# Binding uS8 with an antibody Fv: a design review

The target is the small ribosomal subunit protein uS8, possibly as a single domain of the full protein.

Target sequence: MINDIISDSLTRIRNAGMRKLETTKLLHSKVVEALVGIFQAKGYIESFNVIEEDKKKFINVVLKYDEKGKSVINELKRISKPGRRVYKGKDEIKRFKNGYGTIVVSTSHGVLANDEAYKAGVGGEILCTIW

Starting antibody, heavy chain (HC) and light chain (LC): VH: DVQLQESGPSLVKPSQTLSLTCSVTGDASKARQLSWIRKFPGNRLEYMGYVLRRGRAYYNPSLKSRISITRDTSKNQYYLDLNSVTTEDTATYYCANLNGSYWGQGTLVTVSA VL: DIVLTQSPATLSVTPGNSVSLSCRASQSVSNYLHWYQQKSHESPRLLIKFASTLESGIPSRFSGSGSGTDFTLSINSVETEDFGMYFCQQIRMLPYTFGGGTKLEIK

Computed backbone of the complex, before any changes:
């Protein structure tokens, strides 16, 4: 049973990168799909797509590695969890890692990277950080 | 810049295997993951499948038992094999990098007795 | 498979005028939709990626909009070099699928 689908997805991505796998499969949800979309847009994964097996949807993630074969993801950290939610206002999410990193924020405008949320003038629940 | 070029026979008989090569020249780093797409008479495009940088492949289920997509990194070449062809496999075959930014010029393959 | 329906099948336009081409998906593809141009005797050329992002080297008179199931490619002030076929492609779900195309021709 999966109690935190976001944590499960982040763990699968992290483990796949450590094992240097070419792809990893995640359980599908709208929030996880939005989250990996931000990862792709920010250059942390090569790509993703939705696949269906036995009428159940999954997300296929193509992992990204540098020229030396090392994962391009340095750290992938779950922040807000069921039982301990973390919320931040727009002024608290402007920069992460001097602009080298990304905060993924669940907002009233949808799931956004921190730079997009800041430009939209919104804060929200801090789902994860990646750098 | 990167260039992709399809090569292979222009005529194949029914029941034979269609074998094509995609040669990559120039900056091969821009085409490490490669797709095959075909265009039927009447302008219908079909995505056939891909091969990723380390060799994992995907095949369209409509073709799955007949298709193989492979690569030879030492030659910067990618290969399409389509088994047991029929006249309905007559099409122009393209290779393209996975994100669609670069395409070969296409090669017409006719399947005829 | 996700079916993409493009309309109209043929669109006649006088150069200098603006046009819009429609692509409708049988189920949501979010913004995972690309637009290609294919002129006679040429391979497809990527114009727009992810519904609205202009590919490098493509003139700014091309633009894309839409999300979910309804997408539009717009060409502002059509030039003679723009005539040809236009295809949409969804990349949200495997197998990727293409629309049937819209032919843009001189009026």
């Amino acid at each position: 049973m999966i109690n935190d689908i976001i944590s499960d997805s982040l763990t699968r991505i992290r483990n796949a990168g450590m094992r240097k796998l070419e792809t990893t499969k995640l359980l599908h949800s709208k929030v996880v799909e939005a989250l990996v979309g931000i990862f792709q847009a920010k250059g942390y994964i090569e790509s993703f797509n939705v696949i269906e097996e036995d009428k159940k949807k999954f997300i296929n993630v193509v992992l990204k590695y540098d020229e030396k074969g090392k994962s391009v993801i340095n750290e992938l950290k779950r922040i807000s969890k069921p039982g301990r939610r973390v919320y931040k206002g727009k002024d608290e999410i402007k920069r992460f890692k001097n602009g080298y990193g990304t905060i993924v924020v669940s907002t009233s405008h949808g799931v956004l990277a921190n730079d997009e949320a800041y430009k939209a003038g919104v804060g929200g629940e801090i789902l994860c950080t990646i750098w | 810049d990167v260039q992709l070029q399809e090569s292979g026979p222009s005529l194949v008989k029914p029941s034979q295997t269609l074998s094509l090569t995609c040669s990559v020249t120039g900056d091969a780093s821009k085409a490490r993951q490669l797709s095959w797409i075909r265009k039927f008479p009447g302008n219908r495009l079909e995505y056939m499948g891909y091969v990723l940088r380390r060799g994992r492949a995907y095949y369209n289920p409509s073709l799955k038992s007949r298709i193989s997509i492979t690569r030879d990194t030492s030659k910067n070449q990618y290969y399409l094999d389509l088994n047991s062809v029929t006249t309905e496999d007559t099409a122009t075959y393209y290779c393209a990098n996975l994100n669609g930014s670069y395409w070969g010029q296409g090669t017409l393959v006719t399947v005829s007795a | 498979d996700i079916v993409l329906t493009q309309s109209p099948a043929t669109l006649s336009v006088t150069p200098g005028n603006s046009v819009s081409l429609s692509c409708r998906a049988s189920q949501s593809v979010s913004n995972y939709l690309h637009w290609y141009q294919q002129k006679s005797h040429e391979s497809p050329r990527l114009l727009i990626k992810f519904a609205s992002t202009l590919e490098s080297g493509i003139p700014s008179r091309f633009s894309g909009s839409g999300s979910g199931t309804d997408f539009t490619l717009s060409i502002n002030s059509v030039e003679t070099e723009d005539f040809g076929m236009y295809f949409c492609q969804q990349i949200r779900m495997l197998p990727y699928t293409f629309g049937g195309g819209t032919k843009l021709e001189i009026k």

Structures and outcomes alike are computed, not measured: each verdict on binding rests on how a structure prediction model rated the interface. Residues are numbered sequentially along each chain, not by an antibody scheme.

## The first heavy-chain loop and light-chain position 92

The first mutant carried three heavy-chain edits: HC Ser29 to Ile, HC Gln33 to Gly and HC Ser101 to Glu. Of the old residues, only HC Gln33 had a lasting contact, a hydrogen bond to the target's Glu46. Together the edits are expected to make almost no difference to binding, so the starting antibody remained the best design so far. HC Gly33 lost the bond to Glu46, while HC Ile29 packed against the target's Glu67 and HC Glu101 touched nothing. HC Arg32 also moved against the target's Lys64, a neighbor of like charge. Gains and losses may simply have offset each other, but the edits cannot be separated.

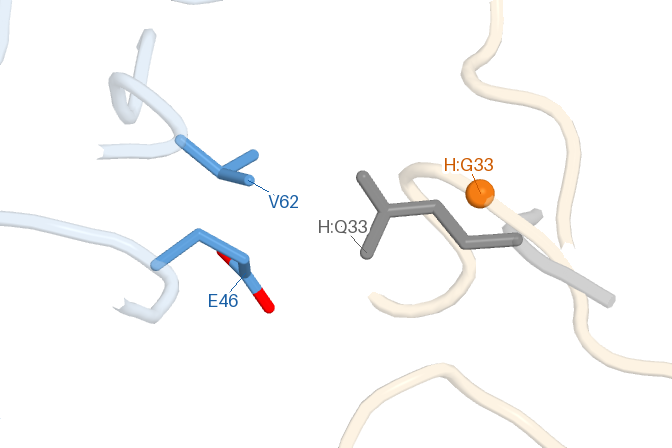
Close-up of HC Gln33 to Gly, with the old side chain in gray, the new one in orange and the target's Glu46 and Val62 in blue. Throughout, dashed lines are the polar contacts of just the one model drawn; the text follows the consensus of the predictions, so the two can differ.

Next came a single edit in the third light-chain loop, LC Arg92 to His. The arginine formed a salt bridge with the target's Glu33, packed on Val50 and shared a backbone-to-backbone hydrogen bond with it, but sat near the positively charged Lys57. This edit is expected to help, and the mutant became the best design so far. LC His92 kept the backbone bond, replaced the salt bridge with a hydrogen bond to Glu33, and packed on Glu33, Phe48 and Val50. A plausible reason is that an aromatic ring suits this mixed surface better than a full positive charge beside Lys57.

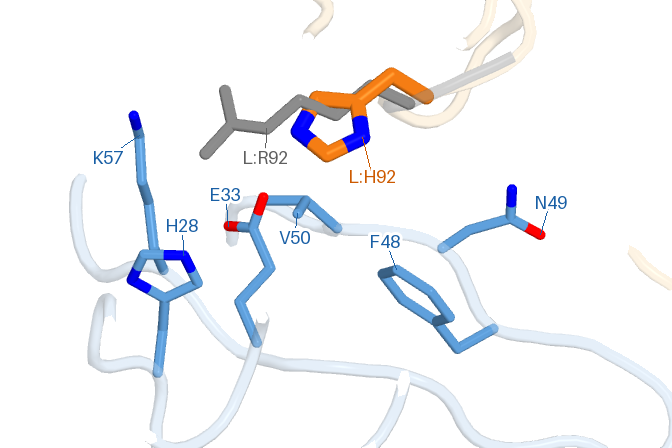
Close-up of LC Arg92 to His, with the target's His28, Glu33, Phe48, Asn49, Val50 and Lys57.

## The second heavy-chain loop beside Glu22

Three edits were then made together: HC Leu52 to Met, HC Gly55 to Ser and HC Arg56 to Tyr. HC Leu52 packed on the target's Glu22 and Val62. HC Gly55 and HC Arg56 each made a backbone hydrogen bond to Glu22, and HC Arg56 packed on it too. The combination is expected to hurt binding badly, and it was dropped. The model could not place any of the three new residues reliably against the target, so there are no new contacts to interpret, and the blame cannot be divided among them.

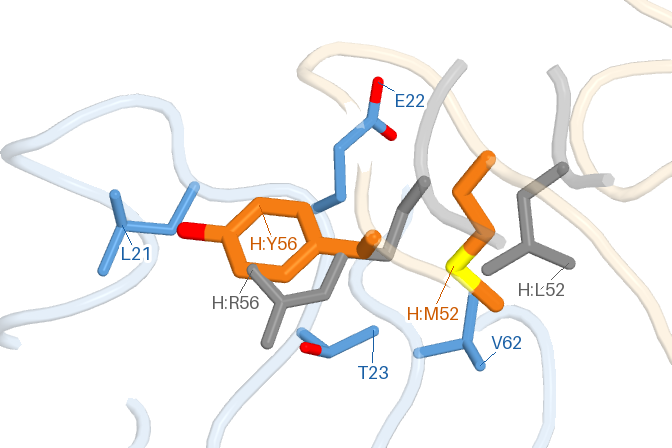
Close-up of HC Leu52 to Met and HC Arg56 to Tyr, with the target's Leu21, Glu22, Thr23 and Val62.

HC Gly55 was also edited alone, to Ala, again starting from a glycine whose backbone was bonded to the target's Glu22. Even this small change is expected to hurt, so glycine stayed. HC Ala55 kept only a faint contact with Glu22, and LC Gln27 lost a hydrogen bond to the target's Lys57, although HC Arg56 now packed on Thr23. The added methyl group probably takes up room that the loop needs to stay close to Glu22.

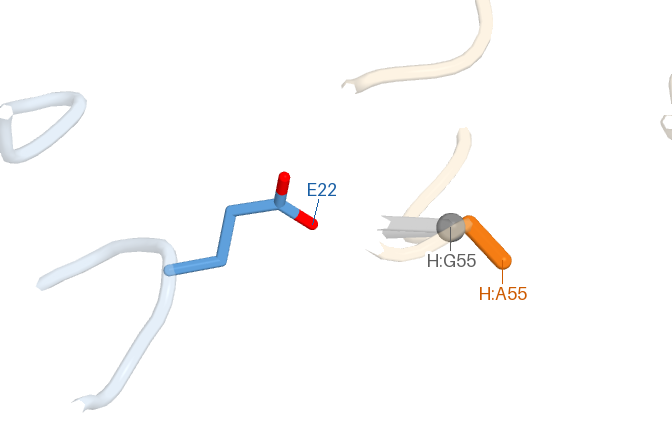
Close-up of HC Gly55 to Ala, with the target's Glu22.

## The third heavy-chain loop and the light chain near Phe48

HC Asn99 to Thr tested a residue with no lasting contact to the target. The effect is expected to be negligible, and the best design so far was unchanged. HC Thr99 made no lasting contact either, which fits a position that plays little direct part in binding.

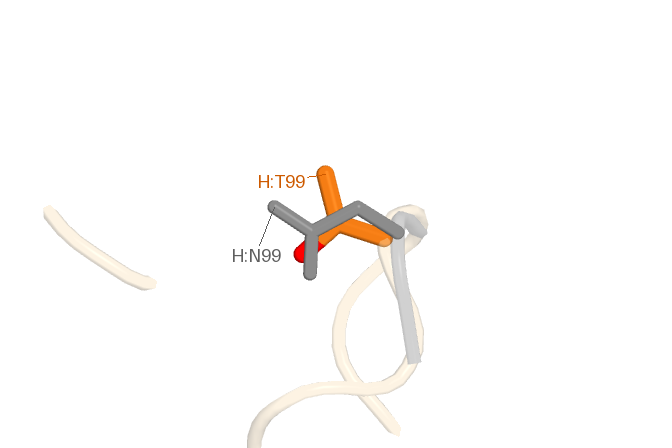
Close-up of HC Asn99 to Thr, where no target residue is near enough to be drawn.

Another mutant combined HC Tyr50 to Phe, LC Tyr32 to Leu and LC Ile91 to Asn. HC Tyr50 had only a marginal contact with the target's Asn60, LC Tyr32 packed on Phe48, and LC Ile91 made a backbone hydrogen bond to Asn49. Binding is expected to suffer severely, and none of the three was kept. HC Phe50 lost its contact, LC Leu32 only grazed Phe48, and LC Asn91 made slight contacts with Phe48 and Asn49 in place of its bond. A new hydrogen bond from HC Tyr58 to Asn60 did not make up for this. Loss of the aromatic ring facing Phe48 may have contributed, but nothing here isolates it.

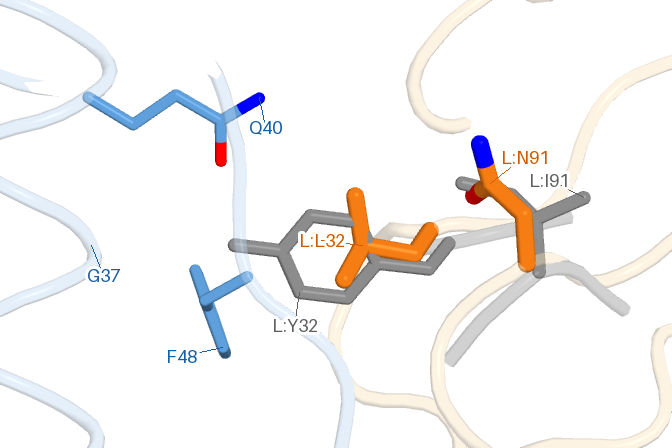
Close-up of LC Tyr32 to Leu and LC Ile91 to Asn, with the target's Gly37, Gln40 and Phe48.

LC Met93 to Glu replaced a side chain that packed on the target's Val50 and Lys57. No real change is expected, so methionine stayed. LC Glu93 still packed on Val50 and gained a salt bridge with Lys57, but it also lay near the like-charged Glu52. Hydrogen bonds from LC Gln27 to Lys57 and from LC Ile91 to Asn49 disappeared. The attraction to one charge was probably offset by repulsion from the other and by those losses.

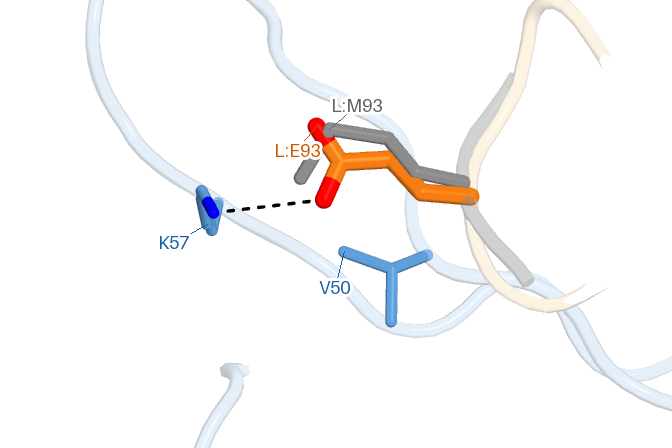
Close-up of LC Met93 to Glu, with the target's Val50 and Lys57.

## Heavy-chain position 52 and the surface around Glu33

HC Leu52 to Tyr changed only the residue packed on the target's Glu22 and Val62. It is expected to hurt badly, and leucine was retained. The model gave no dependable placement for HC Tyr52, so its contacts cannot be read. The larger, more polar side chain may simply not fit where leucine did.

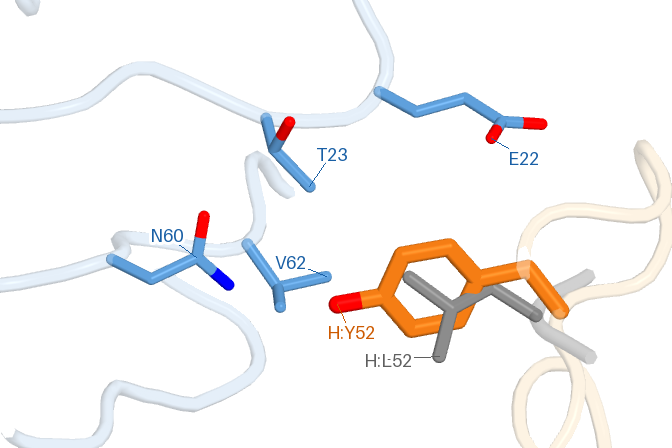
Close-up of HC Leu52 to Tyr, with the target's Glu22, Thr23, Asn60 and Val62.

The following mutant joined HC Arg56 to Lys, LC Ile91 to Val and LC His92 to Tyr. HC Arg56 had its backbone bond to the target's Glu22 and packed there; LC Ile91 had its backbone bond to Asn49; LC His92 bonded to Glu33 and packed on Glu33, Phe48 and Val50. As a set, these edits are expected to help, and all three were carried forward. HC Lys56 kept its Glu22 contacts and added packing and a hydrogen bond to Thr23. LC Tyr92 held on to Glu33 and Val50 but not Phe48. LC Val91 lost its bond, as did LC Gln27 to Lys57. The Thr23 contacts are a possible source of the gain, but the three edits were not tested separately.

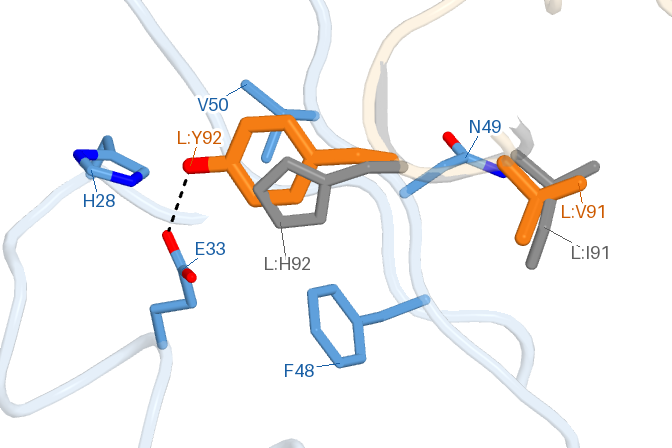
Close-up of LC His92 to Tyr and LC Ile91 to Val, with the target's His28, Glu33, Phe48, Asn49 and Val50.

## Heavy-chain position 31 and light-chain position 96

HC Ala31 to Leu enlarged a residue that had no lasting target contact. Binding is expected to stay about level, and alanine was kept. HC Leu31 also touched nothing consistently. The neighboring HC Arg32 gained a salt bridge with the target's Glu46, yet that brought no predicted benefit.

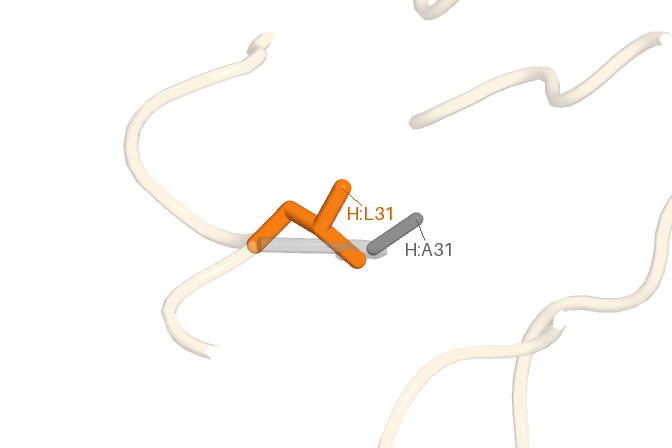
Close-up of HC Ala31 to Leu, where no target residue is near enough to be drawn.

At the end of the third light-chain loop, LC Tyr96 to Lys replaced a side chain that packed on the target's Asn49 and hydrogen-bonded to it. The edit is expected to help, and LC Lys96 joined the best design so far. The lysine itself made only glancing contact with Asn49. Elsewhere, HC Tyr50 gained a hydrogen bond to Asn60 and LC Val91 regained the backbone bond to Asn49, while HC Arg54 lost its packing on Tyr65. Lysine's own contacts do not explain the improvement; the recovered bonds may be part of it.

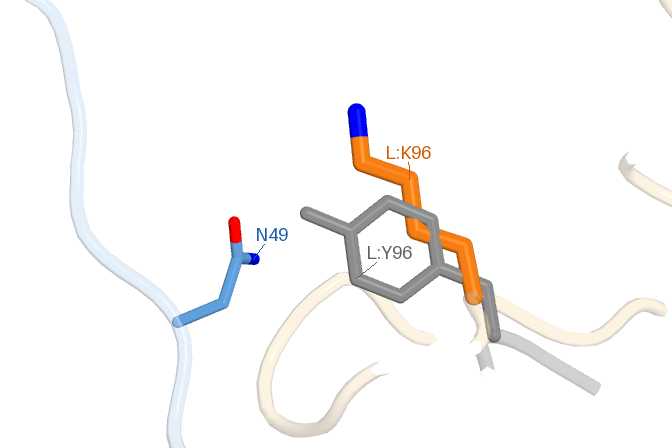
Close-up of LC Tyr96 to Lys, with the target's Asn49.

## Contacts with Val62, Ile51 and Lys20

HC Leu52 to Arg put a positive charge where leucine packed on the target's Glu22 and Val62. This is expected to hurt badly, and leucine stayed. On paper the new contacts look richer: HC Arg52 kept the packing and added salt bridges with Glu22 and Glu46, and HC Leu98 packed on Glu46. But HC Arg53, HC Gly55 and HC Lys56 all lost their backbone bonds to Glu22. The likely cost was the disruption of the loop by a larger, charged side chain.

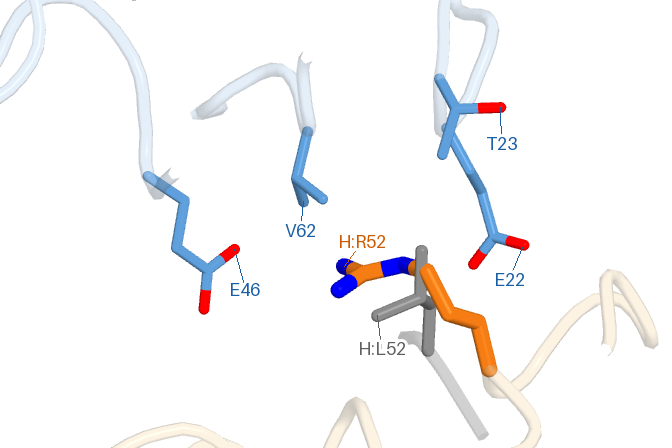
Close-up of HC Leu52 to Arg, with the target's Glu22, Thr23, Glu46 and Val62.

LC Leu94 to Ala shortened a side chain that packed on the target's Asn49 and Ile51, at a position whose backbone also bonds to Val50. The edit is expected to hurt, so leucine was kept. LC Ala94 preserved the backbone bond but not the packing, and the bonds from HC Tyr50 to Asn60 and LC Val91 to Asn49 were lost. Alanine is probably too small to cover this greasy patch.

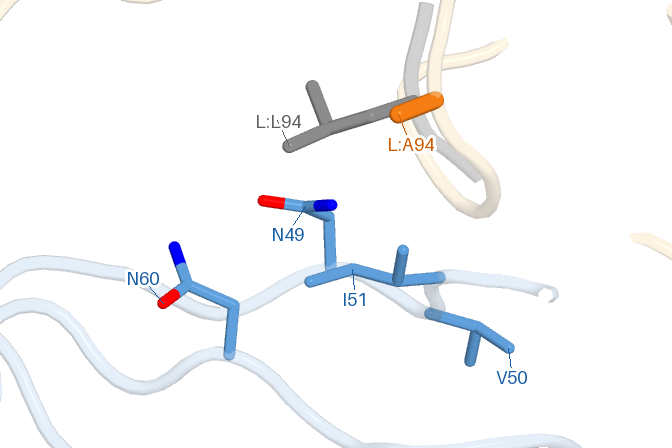
Close-up of LC Leu94 to Ala, with the target's Asn49, Val50, Ile51 and Asn60.

HC Arg54 to Asn altered a residue whose side chain hydrogen-bonded to the backbone of the target's Lys20, while its own backbone bonded to Glu22 and it packed there. The mutant is expected to bind less well, and arginine remained. HC Asn54 kept only the packing on Glu22, and the backbone bonds from HC Arg53, HC Gly55 and HC Lys56 vanished as well. Asparagine is shorter and uncharged, which may be why it could not hold this site.

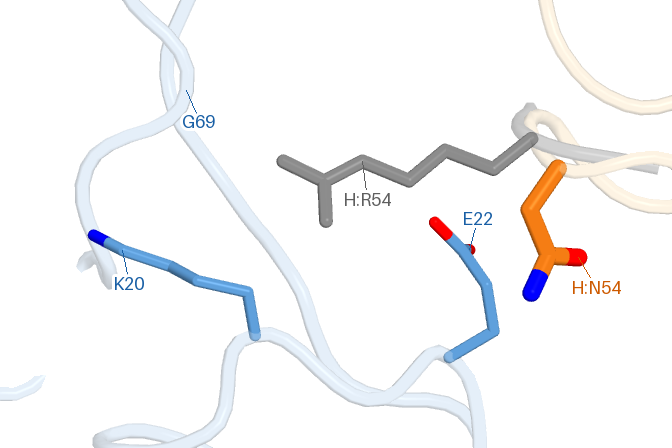
Close-up of HC Arg54 to Asn, with the target's Lys20, Glu22 and Gly69.

## Around Glu33 and Asn49, then back to Lys20

HC Lys56 to Val, LC Val91 to Leu and LC Tyr92 to Arg were combined next. The old residues contacted the target's Glu22 and Thr23, Asn49, and Glu33 and Val50, respectively. The set is expected to hurt, and all three were discarded. HC Val56 kept Glu22 but lost Thr23, and LC Leu91 kept its backbone bond. LC Arg92 formed a salt bridge with Glu33 but again sat near Lys57. That repulsion and the missing Thr23 contacts are both candidate causes, and this mutant cannot rank them.

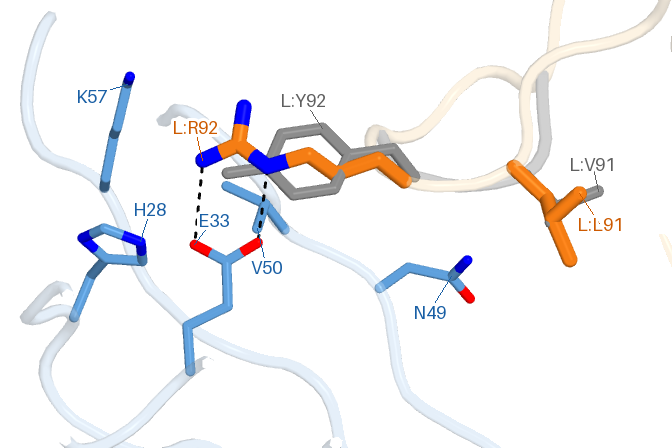
Close-up of LC Tyr92 to Arg and LC Val91 to Leu, with the target's His28, Glu33, Asn49, Val50 and Lys57.

LC Lys96 to Gly removed a side chain that only brushed the target's Asn49. Binding is nevertheless expected to be badly hurt, and lysine stayed. LC Gly96 touched nothing. HC Tyr50 switched its bond from Asn60 to Asn49, HC Tyr58 bonded to Asn60, and HC Arg53 gained a salt bridge with Glu46, while HC Gly55 lost its bond to Glu22 and HC Lys56 its packing there. These mixed changes do not account for so large a predicted loss.

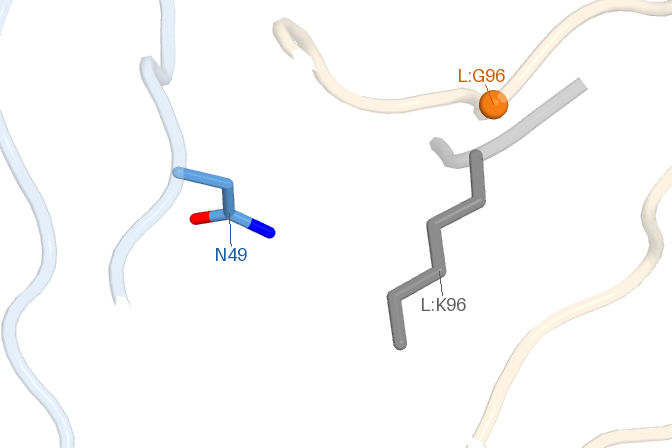
Close-up of LC Lys96 to Gly, with the target's Asn49.

HC Arg54 to Lys revisited the residue bonded to the target's Lys20 and Glu22. It is expected to be neutral, leaving the best design so far in place. HC Lys54 reproduced all of arginine's contacts: the side-chain bond to the backbone of Lys20, the backbone bond to Glu22 and the packing. A long, positively charged side chain seems to be what matters here.

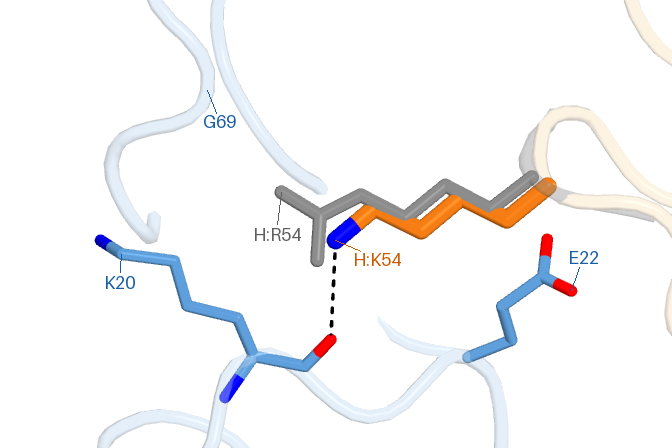
Close-up of HC Arg54 to Lys, with the target's Lys20, Glu22 and Gly69.

## The final design

The overall best is the design carrying HC Lys56, LC Val91, LC Tyr92 and LC Lys96. Its predicted binding is far better than that of the starting antibody.

Final antibody, heavy chain and light chain: VH: DVQLQESGPSLVKPSQTLSLTCSVTGDASKARQLSWIRKFPGNRLEYMGYVLRRGKAYYNPSLKSRISITRDTSKNQYYLDLNSVTTEDTATYYCANLNGSYWGQGTLVTVSA VL: DIVLTQSPATLSVTPGNSVSLSCRASQSVSNYLHWYQQKSHESPRLLIKFASTLESGIPSRFSGSGSGTDFTLSINSVETEDFGMYFCQQVYMLPKTFGGGTKLEIK

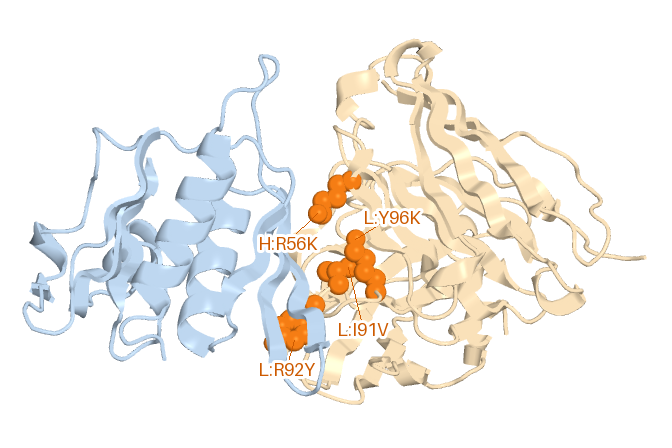
The whole final complex, with the target in pale blue, the binder in pale orange, and the side chains that differ from the start as orange spheres.

## What this target wants from a binder

The predictions favor a second heavy-chain loop held close to the target's Glu22. HC Leu52 should stay a leucine: tyrosine and arginine were each predicted to be severely damaging, and methionine failed in a group. HC Gly55 should stay bare, since even alanine was predicted to hurt. HC position 54 wants a long, positive side chain, either arginine or lysine. Lysine is a reasonable choice at HC position 56, where it can reach Thr23, though it was never tested alone.

On the light chain, position 94 needs a bulky greasy side chain for Asn49 and Ile51. Position 92 favors an aromatic residue that can also hydrogen-bond to Glu33; histidine beat arginine directly, while the support for tyrosine comes from grouped edits. Lysine is favored at position 96 over both tyrosine and glycine, for reasons the contacts leave unclear. Keeping LC Tyr32 against Phe48 is prudent but unproven, and the preference for valine at position 91 is equally tentative.

Avoid judging an edit by its new salt bridges alone: HC Arg52 gained two and was still predicted to be far worse. HC positions 31 and 99 and LC position 93 tolerated the single changes tried, so they offer more freedom but, so far, no predicted gain.